Q: The target is a GNAT family acetyltransferase from Enterococcaceae.

Target sequence: MYTLHTNDTLSLVYKDALDIRKQVFIIEQQVPSEREIDTDEKQAVHFVLYNEQQIPVATVRLLASNDNTMKVQRMAVIKDARRKGYGKILIREIESYVKETKYQKISLGAQVSACDFYRHLGYQEKGDFFWDAGIKHITMTKFIY

Starting binder: NREERLAKIKRVAREEYGFEESEIAKLSDEELLEFADTYEETREEGEDENASAYIQYMKRRVRSR

Predicted complex (target, then binder):
Amino acid sequence: MYTLHTNDTLSLVYKDALDIRKQVFIIEQQVPSEREIDTDEKQAVHFVLYNEQQIPVATVRLLASNDNTMKVQRMAVIKDARRKGYGKILIREIESYVKETKYQKISLGAQVSACDFYRHLGYQEKGDFFWDAGIKHITMTKFIY
Amino acid sequence: NREERLAKIKRVAREEYGFEESEIAKLSDEELLEFADTYEETREEGEDENASAYIQYMKRRVRSR
Repeated sequence: MYTLHTNDTLSLVYKDALDIRKQVFIIEQQVPSEREIDTDEKQAVHFVLYNEQQIPVATVRLLASNDNTMKVQRMAVIKDARRKGYGKILIREIESYVKETKYQKISLGAQVSACDFYRHLGYQEKGDFFWDAGIKHITMTKFIY
Repeated sequence: NREERLAKIKRVAREEYGFEESEIAKLSDEELLEFADTYEETREEGEDENASAYIQYMKRRVRSR
């Protein structure tokens, strides 16, 4: 299994990332696609995890927040690939990518339900709880050396 | 067990996902158990944009009832 990434919204890797997000949001959960696709798609680096059969199974994107920080967004795993540790693999791939850049920190707005997952990967809670789209969140960060 | 999962997810829906008690009362046990599955997957896989979108969909359905 392997991970590819792209900043080119005309690439096959980007199409695979969108297909995963659409499959999970629109088909499985019947959510309108207009909320999922925003104006930052062209500015983000999109990652896709492919299994041993070369099937795209998980995706995430990185978006620069400022000169030092990249934000993790849009984590999605297809239903049949869940509970196999693919979210963890993608986070590790992101960290390896950021280590080779000028950025020094990864940040994300973690749902409270996901805090333990990120904490076990070395992320720390920062600031207060906040509500985003009706779900309770807290910012979590990790410095990348 | 099923009863523990239902009790937990009702509390979580209120405390973490912003459901009102009247909205929770409109959800069937099956809908609550699907919610519990989504919640447990989020805990195991990390932040999942899909869970967020699913929650918004469930809120819209309940509020239209």

A: Every structure and binding effect described here is computed, not measured.

Q: How does the A53F design bind compared with the starting binder?

A: It is predicted to bind more weakly. The binder's Ala53, in helix 4, rests against the target's Phe25 and Val31. With phenylalanine there, no reliable pose emerges, perhaps because the ring needs more room than a methyl group. The starting binder remains the running best.

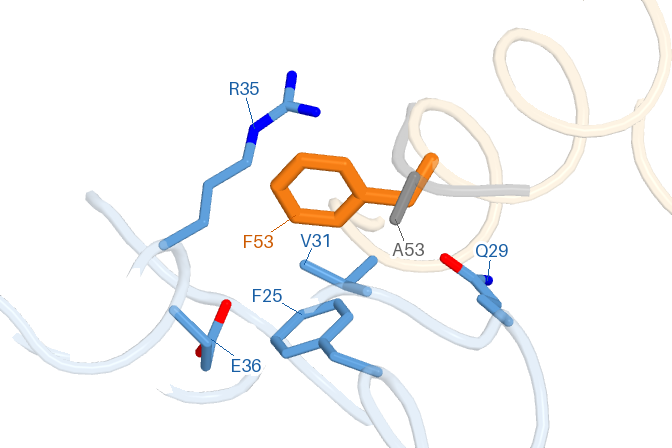
A53F near the target's Phe25, Gln29 and Val31, with the old side chain gray, the new one orange and target residues blue. Only one of the repeated predictions is pictured each time, with dashes for its possible hydrogen bonds; the text goes by what most predictions agree on, which may be fewer bonds.

Q: Suppose someone swaps in E44M/A53T. Is that an upgrade?

A: No, a predicted downgrade, with the binding arrangement left uncertain. Methionine cannot keep the salt bridge from the binder's Glu44, in helix 3, to the target's Arg83. Threonine adds a polar branch where Ala53 meets nonpolar side chains. Either could be responsible.

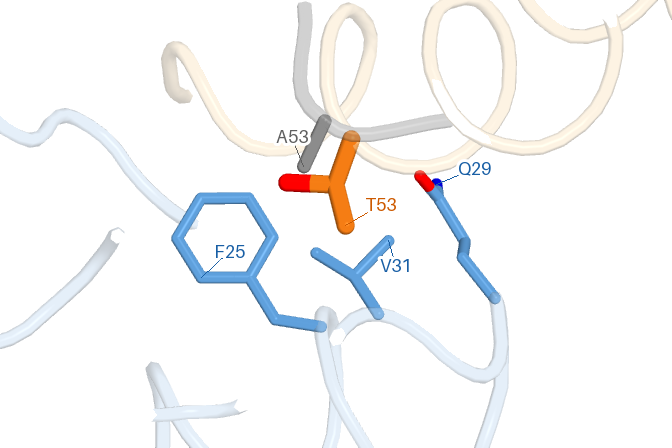
A53T, laid onto the earlier pose, near the target's Phe25, Gln29 and Val31.

Q: Does E16A/G18Y bind more tightly or more loosely than the running best?

A: Far more loosely, by prediction, and without a dependable pose. The binder's Glu16, in helix 1, lies against the target's Val112 and shares a backbone hydrogen bond with Lys136. Loop residue Gly18 only grazes the target's Trp131 and Gly134. Alanine may sacrifice packing, or tyrosine may strain the loop.

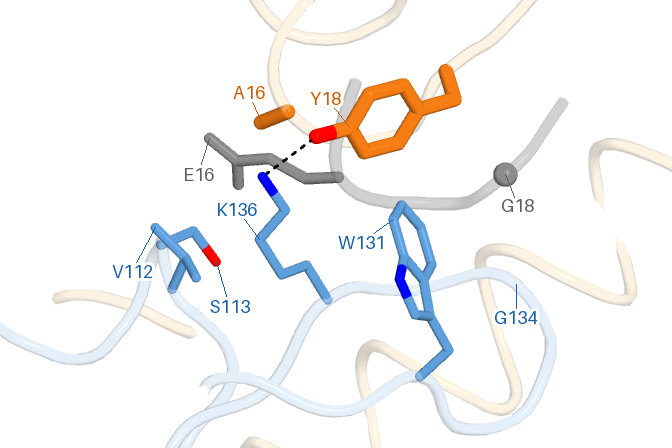
E16A/G18Y near the target's Val112, Trp131, Gly134 and Lys136.

Q: Is T38I positive, negative or null for affinity?

A: Positive, the prediction says, and it becomes the running best. Position 38, in helix 3, has no lasting target contact before or after. Elsewhere, the binder's Glu47 and Asp48 gain hydrogen bonds to the target's backbone, while Glu40 loses its salt bridge to the target's Arg83. The benefit seems indirect, possibly because isoleucine steadies the helix.

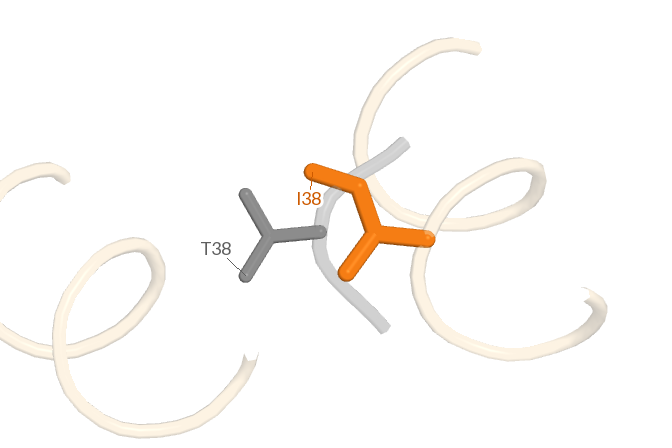
T38I, with no target residue close enough to draw.

Q: What is the effect of E41V/Y54F on binding?

A: Positive, as modelled, so both mutations join T38I. Valine at 41, in helix 3, leans on the target's Arg83 as glutamate does. Tyr54, in helix 4, skims the target's Gln29, while phenylalanine finds no consistent partner in this design. The binder's Glu49 gains a backbone hydrogen bond with the target's Met75, but other bonds vanish, and the contacts do not clearly explain the gain.

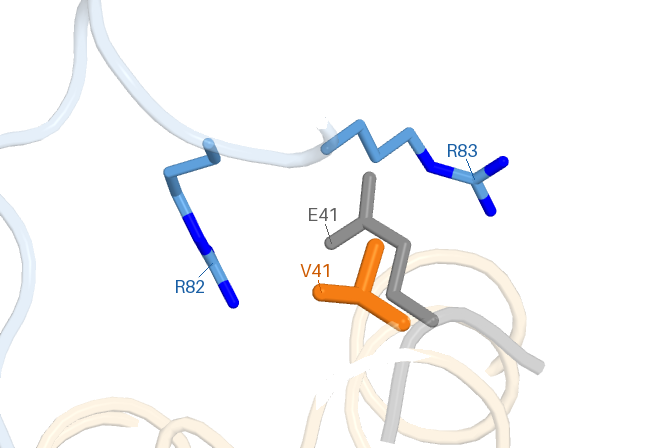
E41V beside the target's Arg82 and Arg83.

Q: What would you expect from E16R/G46A?

A: Expect much weaker binding, with no convincing pose. Arginine reverses the charge at the binder's position 16, near the target's positive Lys136. Alanine adds a methyl at loop residue Gly46, which brushes the target's Met75, Ala114 and Phe117. Repulsion and crowding are both plausible.

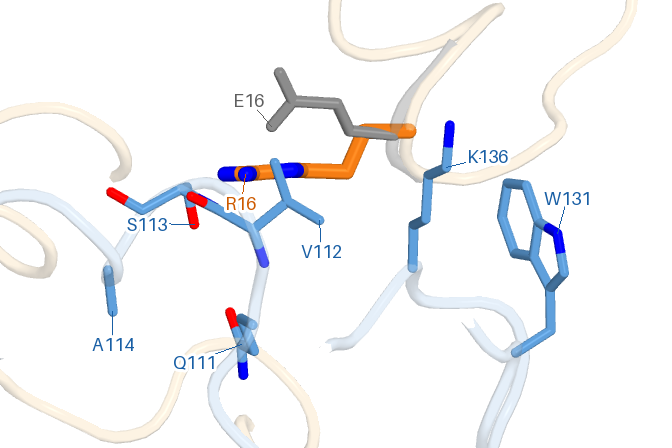
E16R, laid onto the earlier pose, near the target's Val112, Ser113 and Lys136.

Q: How does D37F compare with the running best?

A: Its predicted binding is far weaker, and its placement is unresolved. The binder's Asp37, in helix 3, makes only glancing contact with the target's Arg83, too little to explain this. The negative charge may help from a distance, or the ring may disturb the binder's fold.

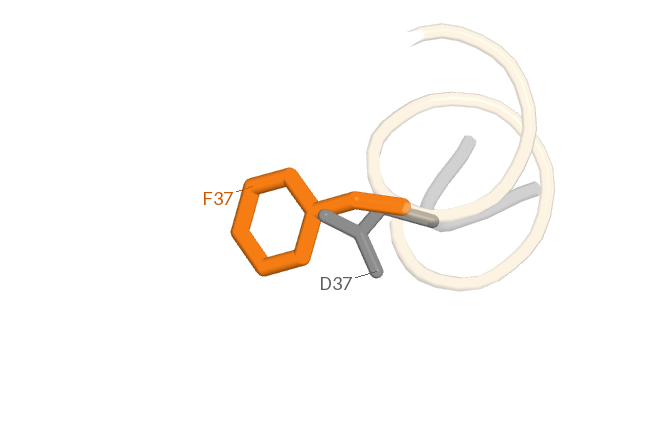
D37F, laid onto the earlier pose, with no target residue close enough to draw.

Q: Would E15Q/Q56N be an upgrade?

A: No, a large computed downgrade. The binder's position 15, in helix 1, still skims the target's Trp131 and Lys136. Asn56, in helix 4, keeps glutamine's hydrogen bond to the backbone of the target's Ala133. One mutation removes a charge and the other shortens a side chain, but the contacts reveal no cause.

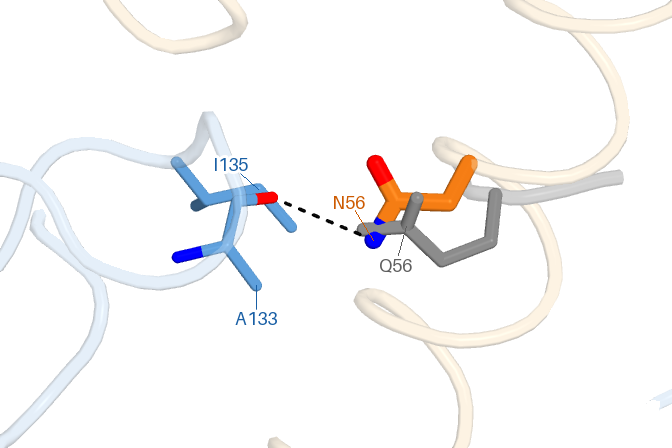
Q56N beside the target's Ala133 and Ile135.

Q: Does D48Q bind more tightly or more loosely?

A: Neither; it is predicted to bind about as well, and is not kept. In the binder's loop, Asp48 bonds through its backbone to the target's Gln111. The longer glutamine adds hydrogen bonds to the backbone of the target's Met75, Gly109 and Gln111, and packs against Ala110 and Ala114. Losses elsewhere may offset this, including the salt bridge from the binder's Arg43 to the target's Asp116.

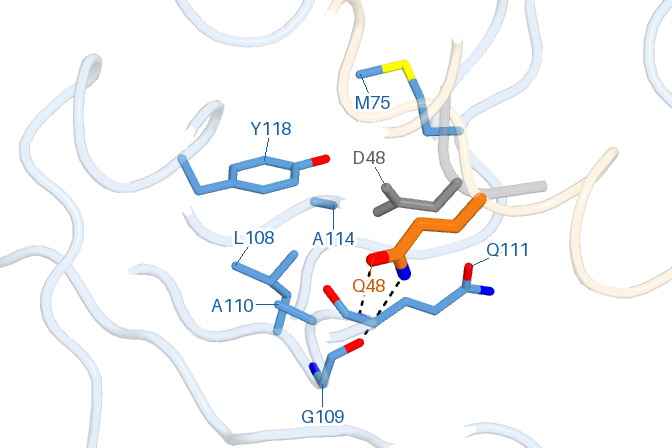
D48Q among the target's Met75, Gly109, Ala110, Gln111 and Ala114.

Q: How do you rate S52P for affinity?

A: Strongly negative in the prediction. The binder's Ser52, in helix 4, hydrogen-bonds to the target's Gln111, whereas proline sits against the target's Ile135. Losing the hydroxyl probably matters, and proline, lacking a backbone NH, may also distort the helix.

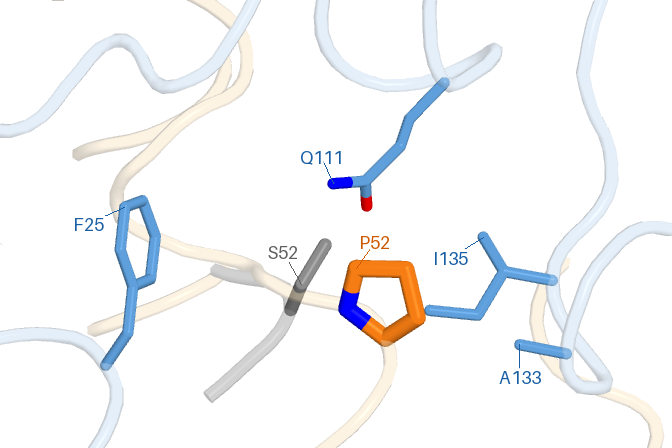
S52P near the target's Gln111, Ala133 and Ile135.

Q: What does R2E/Q56R do to binding?

A: Positive, computationally, and the running best takes both mutations. The binder's position 2, in helix 1, stays clear of the target. At 56, glutamine's hydrogen bond to the target's Ala133 gives way to packing there and a salt bridge with Glu28. Arginine's reach and charge plausibly help, though its contribution is not isolated.

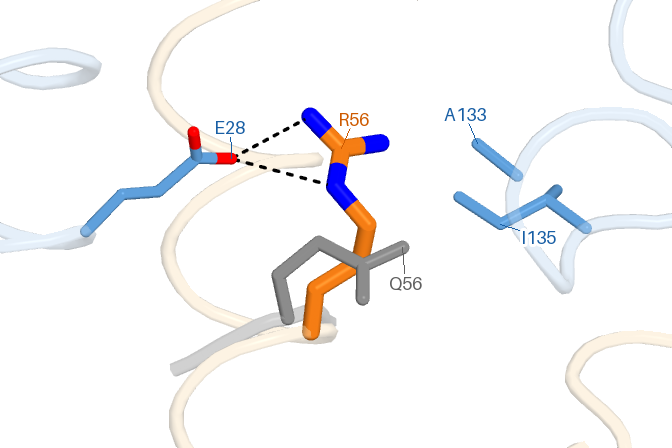
Q56R near the target's Glu28, Ala133 and Ile135.

Q: What would you expect from G46F?

A: Expect far weaker binding and no trustworthy pose. The binder's Gly46 passes close to the target's Met75, Ala114 and Phe117. The loop may need glycine's small size or backbone freedom, which would also fit the E16R/G46A result.

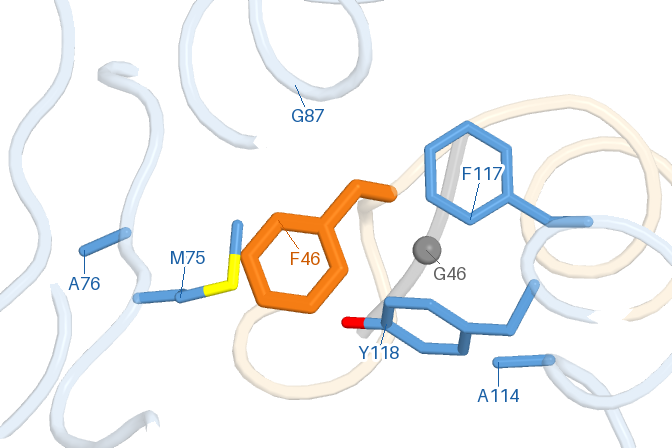
G46F among the target's Met75, Ala114, Phe117 and Tyr118.

Q: How does E47L/Y57V compare with the running best?

A: It is modelled as binding much more weakly. The binder's loop residue Glu47 lies against the target's Gln111 and Tyr118 and hydrogen-bonds to that tyrosine. Leucine cannot make this bond and shifts toward the target's Met75, Val77 and Arg82. In helix 4, Tyr57 contacts the target's Ile27, while valine meets Glu28 and Gln29. Either change could hurt.

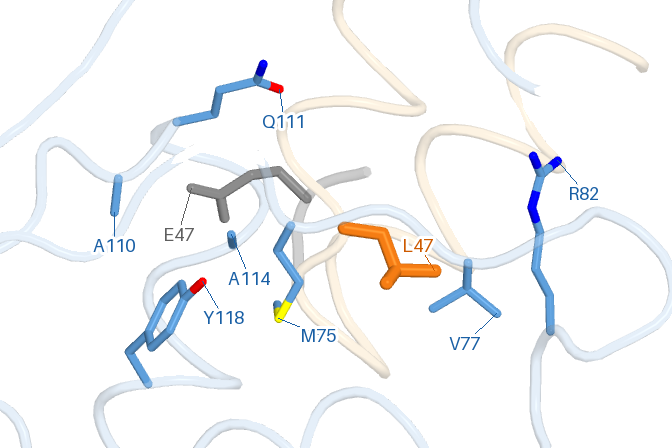
E47L near the target's Met75, Val77, Arg82, Gln111 and Tyr118.

Q: Is E47G an upgrade?

A: No, a steep predicted downgrade. Glycine gives up the contacts with the target's Gln111 and Tyr118 and merely brushes Met75. The binder's Glu45, Asp48 and Asn50 also lose hydrogen bonds to the target's backbone. Together with the leucine design, this suggests that glutamate's polar tip helps anchor the loop.

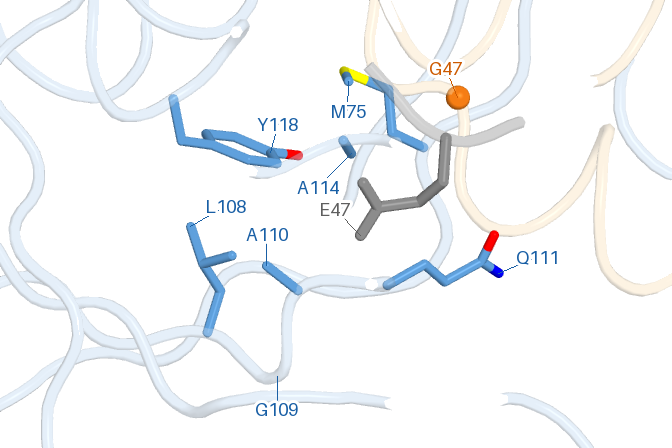
E47G near the target's Met75, Gln111 and Tyr118.

Q: Does R43K/E44M bind more tightly or more loosely?

A: Much more loosely, by prediction, with no well-defined pose. In helix 3, the binder's Arg43 rests on the target's Ser113 and pairs with Asp116, while Glu44 pairs with the target's Arg83. Lysine keeps the charge but changes the geometry, and methionine removes a charge. Both designs containing E44M fare worse, though neither tests it alone.

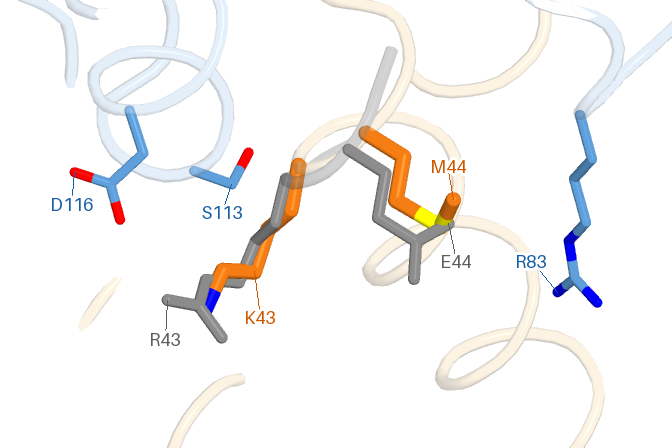
R43K/E44M near the target's Arg83, Ser113 and Asp116.

Q: How do you rate T42V/S52A for affinity?

A: Strongly negative, as computed. Valine at 42, in helix 3, keeps threonine's packing against the target's Ser113 and Ala114 and adds Gln111. Ala52 loses serine's hydrogen bond to Gln111, and the binder's Glu47 leaves the target's Tyr118. As with S52P, the missing serine hydroxyl is a suspect, but valine could share the blame.

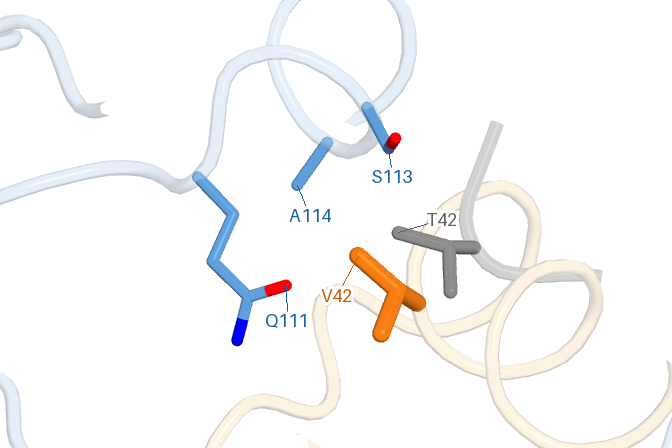
T42V beside the target's Gln111, Ser113 and Ala114.

Q: Which design is best overall?

A: The one carrying R2E/T38I/E41V/Y54F/Q56R. It has a confidently modelled interface and is predicted to bind far better than the starting binder.

Its sequence: NEEERLAKIKRVAREEYGFEESEIAKLSDEELLEFADIYEVTREEGEDENASAFIRYMKRRVRSR

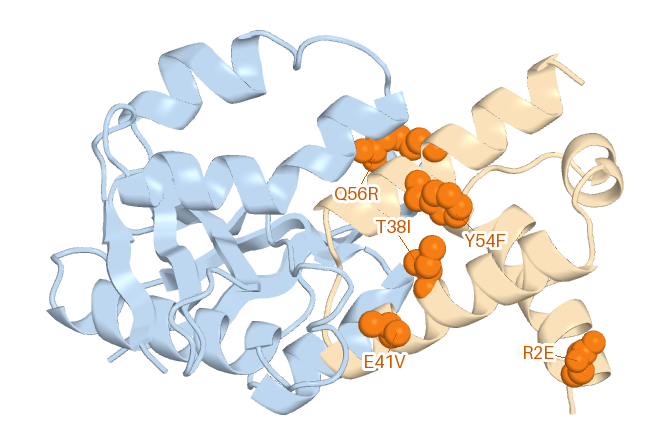
The final complex, with the target pale blue, the binder pale orange and side chains that differ from the start as orange spheres.

Q: What does this target want from a binder?

A: The predictions favor a largely polar stretch from the binder's helix 3 through the loop into helix 4. Glu44 pairs with the target's Arg83, and Glu45 bonds to the backbone from Arg83 to Gly85. The binder's Gly46 appears to need its small size, and Glu47 a polar reach to the target's Tyr118. Position 48 accepts aspartate or glutamine.

On helix 4, they favor a hydroxyl at 52 for the target's Gln111, a small side chain at 53, and a long positive one at 56 for the target's Glu28. The binder's aromatic Phe54 and Tyr57 cover the target's Ile27. Across the site, the binder's Glu16, Tyr17, Thr42 and Arg43 hold the target's surface from Val112 to Asp116. Nonpolar residues at binder positions 38 and 41 accompany predicted gains.

The predictions argue against phenylalanine at 37, 46 or 53, proline at 52, and removing the side chain at 47. Replacing Glu16 or Glu44 also looks risky, although those mutations appear only in combination with others.